Scientist: The site on this anti-sigma factor antagonist from Solirubrobacter is mostly helical and mixes greasy side chains with polar and charged ones. How does a nanobody cover such a surface and repay the cost of displacing its water?

The target, possibly one domain of the protein, is MKPPVFEIESREADGTVLLALSGELDLAGAPELDAALSSVREAGKGLTIDLSELDFIDSSGLGVLVRFHNAAGTAGYEYSVIAGPPPVHRAFVLSGLDQALPFAARS

The starting nanobody is QVQLQESGGGLVQAGGSLRLSCKASGITVSDYVVTWYRQAPGKERELVALIDDDDDTFTVDSVKGRFTISRDNVQNTVYLEMNNLKPEDTAVYYCNAVNLKANIQYWGQGTQVTVSS

Backbone model:
Amino acid sequence: MKPPVFEIESREADGTVLLALSGELDLAGAPELDAALSSVREAGKGLTIDLSELDFIDSSGLGVLVRFHNAAGTAGYEYSVIAGPPPVHRAFVLSGLDQALPFAARS
Amino acid sequence: QVQLQESGGGLVQAGGSLRLSCKASGITVSDYVVTWYRQAPGKERELVALIDDDDDTFTVDSVKGRFTISRDNVQNTVYLEMNNLKPEDTAVYYCNAVNLKANIQYWGQGTQVTVSS
């Protein structure tokens, strides 16, 4: 039994793709996430990035999300993010990105 | 002892420019995510721009195209270049440095920017 490797699960309904991230998003996983995000945006599909099963994120992972957000803004592309567990979300709060990225509102 | 020292604030006419500096001591600034925040009277502190340890940058939409964040590793300083300033940019600007792995952050004392019409 090996620990969870960074994985992206893709689910699509009604032109919207849910990218569910699990494991540890760091330098090793950043290129895979970058490619997946770019592919969904270039296909013109809706996007939700689901961090709820993510175990870890570092500055490399945050950098991918920042670059994607910048490109999305330039293209007028709207998307949403589902927040991860508290240890993961703390990285966004500490960097200020919780105010900038389109996290889904809690109801 | 770690210090972040902001400077470069002041009073400027609308349309003018300022460059804020965040000079760090006690840390190597390029190992940190460095963020500029601002807080206007009666408002919550808000993100303005950040630069991470891989030189990726982010700037919020309200200042995009007008503000640029950069880092000088020799001077151990992060800058916020602000152009085409507007009265709504009036705030105290704060520098924040974060090491995500260590779960440590440092704040500067703030520098006032006042933009008159």

Colleague: We can follow that through candidates, each compared with the parent, the best design up to that point. Both the complexes and the binding outcomes are computed predictions, not measurements. Numbering runs sequentially along each chain rather than by an antibody scheme.

Scientist: What does N103I do, in the binder's CDR3?

Colleague: It comes out level in the prediction, so the parent stays. N103 hydrogen-bonds to the target's R90, and isoleucine rests against that arginine instead. Arginine has both a polar tip and a hydrocarbon stem, which may let it accept either partner.

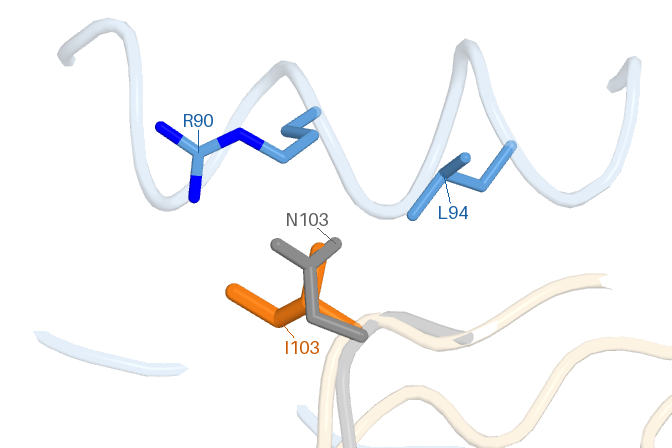
N103I beside target R90 and L94, with the old side chain gray, the new one orange and the target's residues blue. These views use one predicted model apiece and draw its polar contacts as dashes; the text follows the consensus of the predictions, so the two can differ.

Scientist: And L50K, in CDR2?

Colleague: That candidate falls far behind in the prediction and is dropped. L50 lies against the target's L97, while the lysine version yields no reliable model of the complex. A likely reason is that a charge is costly to bury beside a leucine.

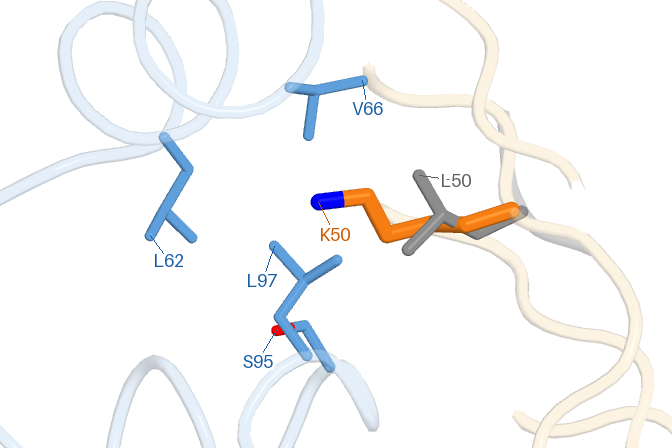
L50K laid onto the parent's pose, near target L62, V66, S95 and L97.

Scientist: How does D56L fare, also in CDR2?

Colleague: It is predicted to bind much more tightly, and becomes the parent. D56 touches the target's G63 and R67 and forms a salt bridge with R67. Leucine gives up the bridge, keeps both neighbors and adds target V66, while the binder's framework L47 settles against target Q99. Glycine leaves room on the helix surface, and covering it and the nearby valine with hydrocarbon is probably worth more than the charge pair.

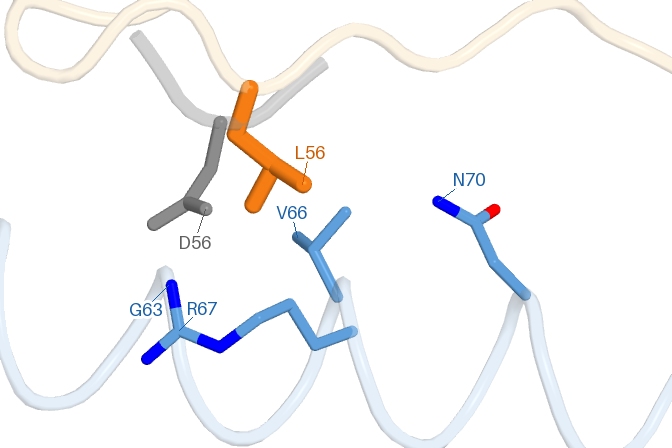
D56L with target G63, V66, R67 and N70.

Scientist: What about F58N, two positions along?

Colleague: It comes out far behind in the prediction, and the parent is unchanged. The binder's F58 sits on the target's H69 and A100; with asparagine, no dependable pose emerges. A short polar amide presumably cannot replace the nonpolar cover of the ring.

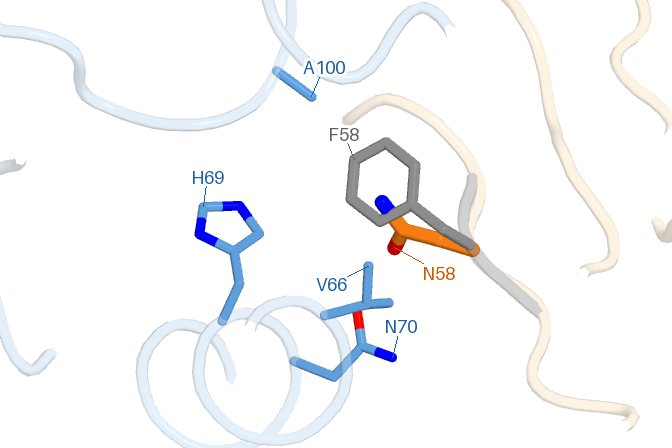
F58N placed on the parent's pose, with target V66, H69, N70 and A100.

Scientist: What happens with D52T, in the same loop?

Colleague: Weaker binding is predicted, so D52 stays. The aspartate only grazes the target's G63, and threonine makes no consistent contact with the target. So small a difference doesn't explain the loss. The aspartate might help shape the loop, but that is conjecture.

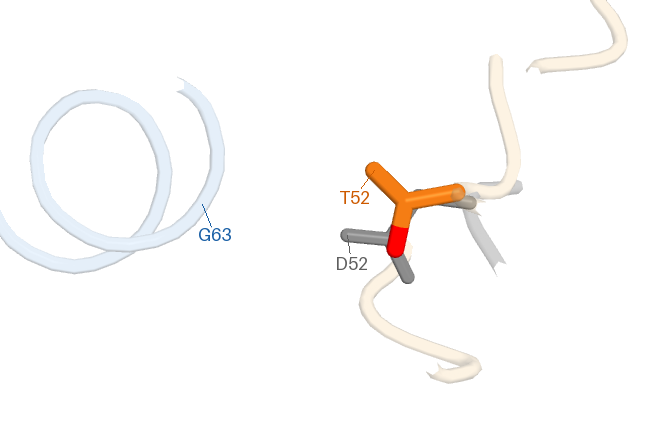
D52T near target G63.

Scientist: Suppose CDR1 and CDR2 change together, with V33Q+D53K?

Colleague: The pair comes out ahead in the prediction, and both swaps enter the parent. V33 hardly reaches the target's S95, whereas the longer glutamine lies against it and hydrogen-bonds to its backbone. D53 has a hydrogen bond to target S59, which lysine merely brushes. Elsewhere, the binder's framework Y37 loses its hydrogen bond to the backbone of target G96, and the binder's L100 leaves S59. The new glutamine bond could be the gain, but neither swap appears alone, so neither can take the credit.

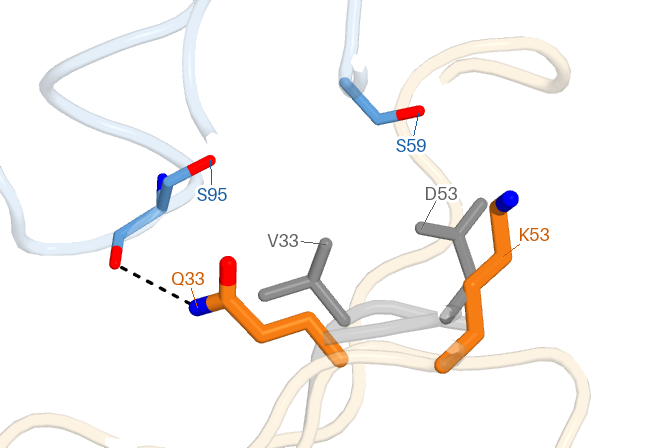
V33Q+D53K with target S59 and S95.

Scientist: Then how about Q33Y+K101R, in CDR1 and CDR3?

Colleague: This candidate is predicted to bind more weakly and is set aside. Tyrosine still touches the target's S95 but lacks glutamine's bond to the backbone. K101 has no steady partner, while arginine forms a salt bridge with target D58, and the binder's L100 regains S59. Those additions don't rescue the pair. The lost hydrogen bond may be responsible, though the two swaps can't be separated.

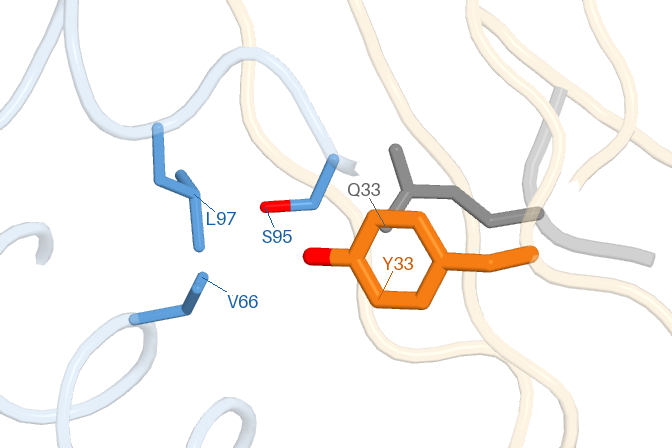
Q33Y with target V66, S95 and L97.

Scientist: What does L100I change, in CDR3?

Colleague: Predicted binding is about the same, and leucine is retained. The binder's L100 contacts the target's D58, A91 and L94. Isoleucine keeps A91 and L94 and trades D58 for L62 and S95. The two side chains are equally large and both nonpolar, so this patch seems indifferent to where the branch falls.

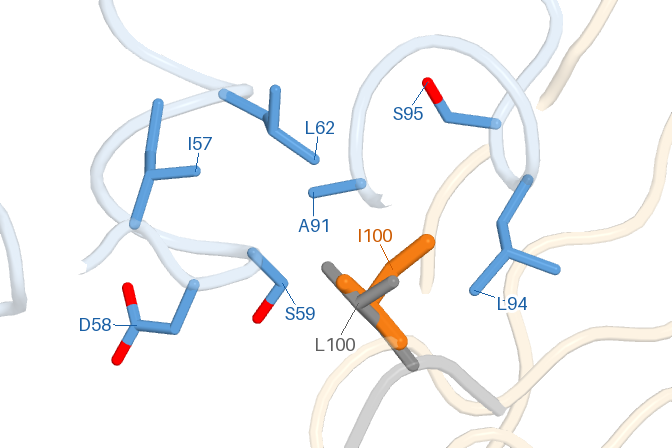
L100I among target I57, D58, S59, L62, A91, L94 and S95.

Scientist: And F58L, back in CDR2?

Colleague: Tighter binding is predicted, making this the new parent. Leucine holds on to phenylalanine's contacts with the target's H69 and A100 and also reaches V66. Given the asparagine result, the position appears to need nonpolar bulk without needing an aromatic ring. A branched side chain may fit between these residues better than a flat one.

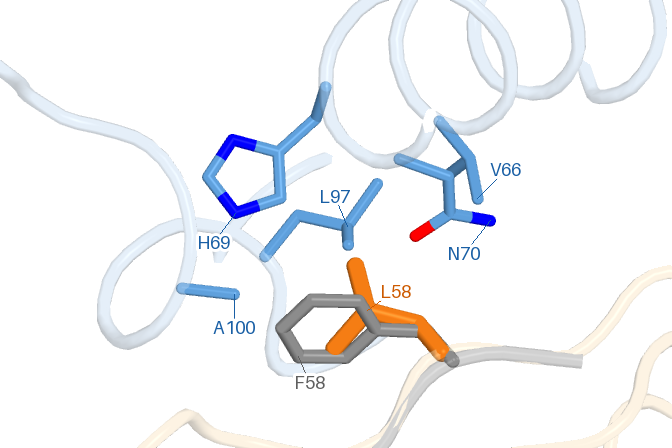
F58L with target V66, H69, N70, L97 and A100.

Scientist: Where does Q33T+L58Q land, in CDR1 and CDR2?

Colleague: Far behind in the prediction, so neither swap is kept. In the parent, Q33 bonds to the backbone of target S95 and L58 covers target V66, H69 and A100. The candidate has no trustworthy pose to compare. Threonine may be too short to reach S95, and glutamine puts an amide on a largely nonpolar patch, much as asparagine does. Either swap or both could be responsible.

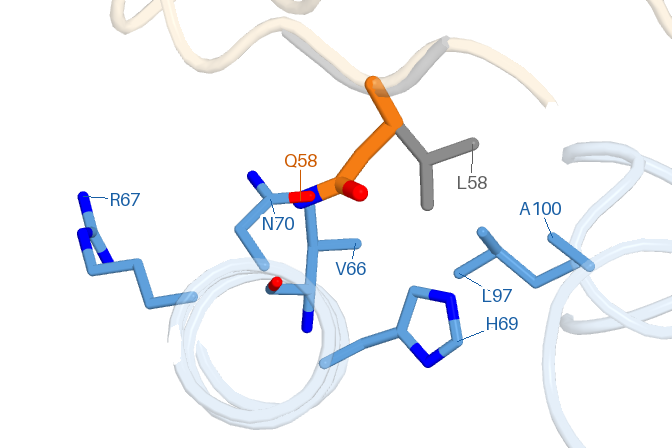
L58Q superposed on the parent's pose, with target V66, R67, H69, N70, L97 and A100.

Scientist: What is the result for V98W, in CDR3?

Colleague: It is predicted to bind far more weakly and is discarded. V98 rests on the target's L94, and with tryptophan the complex cannot be modeled with confidence. Both residues are hydrophobic, so size is the likely trouble, with the large double ring crowding a space that suits valine.

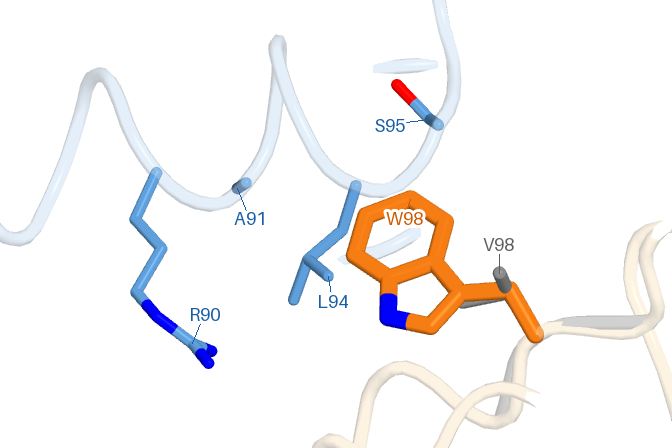
V98W overlaid on the parent's pose, near target R90, A91, L94 and S95.

Scientist: And N103G, further along that loop?

Colleague: The prediction barely moves, and the parent stands. Glycine has no side chain to make asparagine's hydrogen bond and only skims the target's R90. That bond apparently contributes little, perhaps because water can serve both partners about as well.

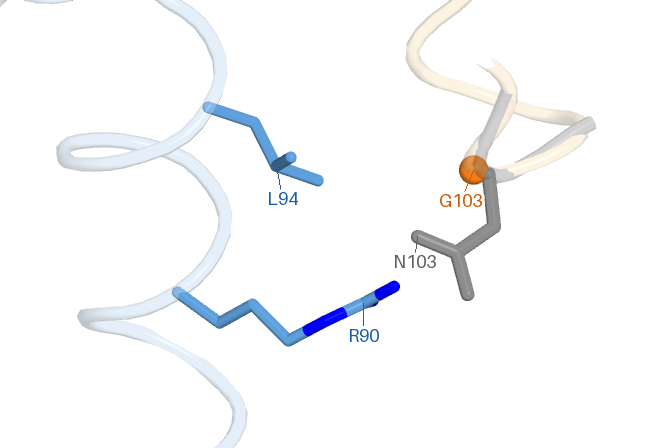
N103G beside target R90 and L94.

Scientist: How does V98A compare?

Colleague: It comes out a long way behind in the prediction, so valine remains. Alanine scarcely touches the target's L94, where valine makes firm contact. The binder's L100 also loses target D58, although its L50 picks up target L97. Removing two methyl groups probably leaves a gap. Taken with tryptophan, this suggests a narrow range of acceptable sizes.

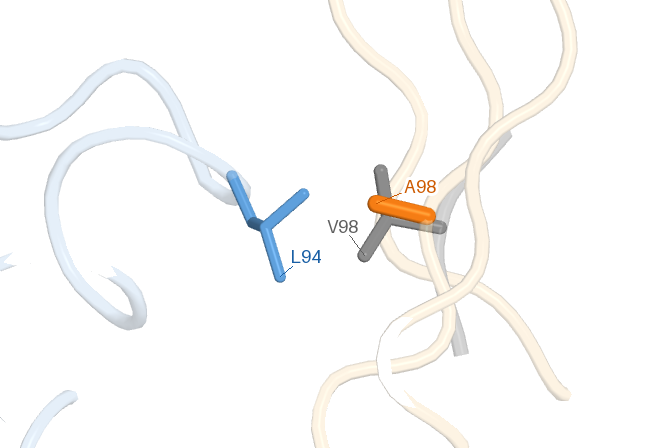
V98A next to target L94.

Scientist: What about N103D?

Colleague: It ties with the parent in the prediction and isn't carried forward. Aspartate turns the hydrogen bond with the target's R90 into a salt bridge, but the attraction may only just repay the cost of pulling water off the charges. Isoleucine, glycine and aspartate all match asparagine here, so the position seems to have little say.

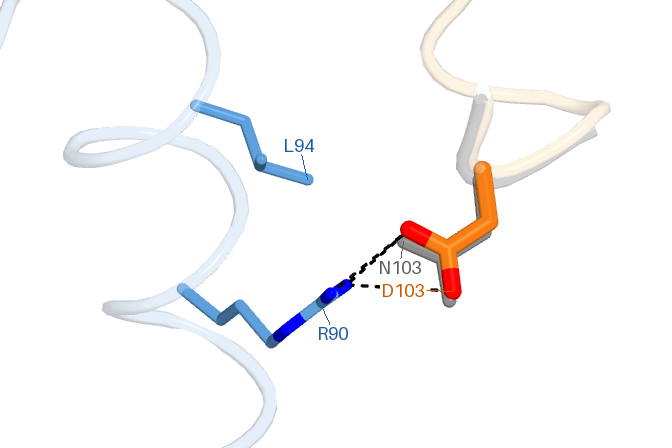
N103D with target R90 and L94.

Scientist: And V98I?

Colleague: No real change is predicted, and the parent keeps valine. Isoleucine sits on the target's L94 just as valine does, while the binder's L100 slips off target D58. It shares valine's branching near the backbone and adds only one carbon, which fits the idea of a space for a modest aliphatic side chain.

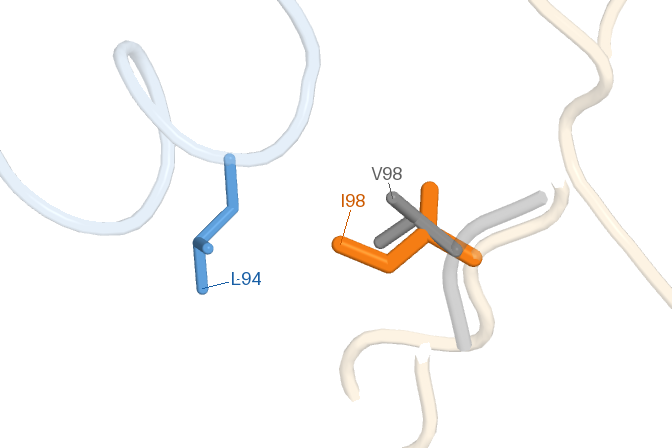
V98I against target L94.

Scientist: What comes of L100S, in CDR3?

Colleague: That candidate trails in the prediction and is left out. Leucine's contacts with the target's D58, A91 and L94 disappear, and serine makes only glancing contact with S59. Since isoleucine does as well as leucine, the loss most likely reflects the missing hydrocarbon over A91 and L94.

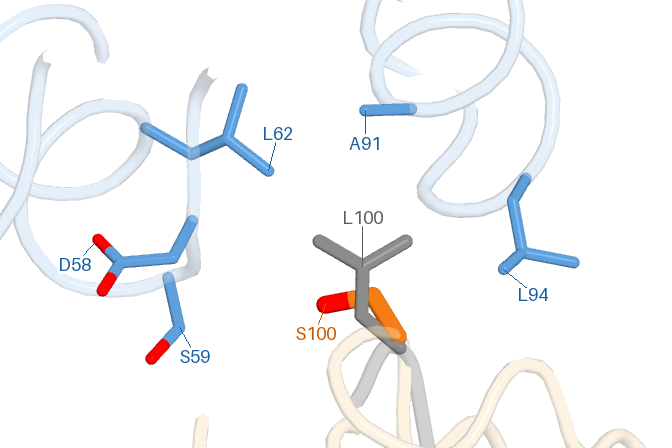
L100S with target D58, S59, L62, A91 and L94.

Scientist: Which design is best overall, then?

Colleague: The one carrying V33Q+D53K+D56L+F58L. It is predicted to bind much more tightly than the starting nanobody, and its interface is modeled with confidence.

Its sequence is QVQLQESGGGLVQAGGSLRLSCKASGITVSDYQVTWYRQAPGKERELVALIDKDDLTLTVDSVKGRFTISRDNVQNTVYLEMNNLKPEDTAVYYCNAVNLKANIQYWGQGTQVTVSS

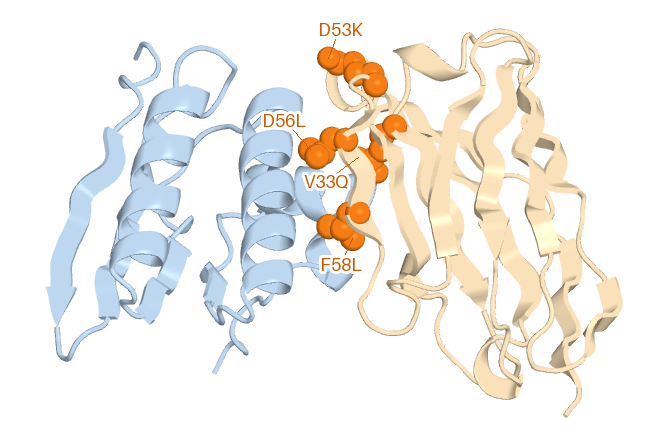
The whole final complex, with the target pale blue, the binder pale orange and the side chains that differ from the start as orange spheres.

Scientist: So what does this target want from a binder?

Colleague: The predictions favor well-fitted nonpolar side chains on two patches. In CDR2, leucine at 56 covers the target's G63, V66 and R67, and leucine at 58 covers its V66, H69 and A100. In CDR3, valine or isoleucine at 98 meets target L94, and leucine or isoleucine at 100 spans target A91 and L94.

Around those patches, the favored design has hydrogen bonds that involve backbone atoms: from binder Q33 to the backbone of target S95, and from the backbones of binder L47 and T57 to target Q99 and N70. Q33 is supported only in company with K53, and positions 47 and 57 are never varied. L50 and D52 are worth keeping, while 103 tolerates every replacement tried.

The predictions argue against lysine at binder position 50, a polar amide at 58, serine at 100, and a very small or very large residue at 98. They also give little reason to chase salt bridges, since adding one to target R90 changes little and trading the one to R67 for nonpolar contact brings a large predicted gain.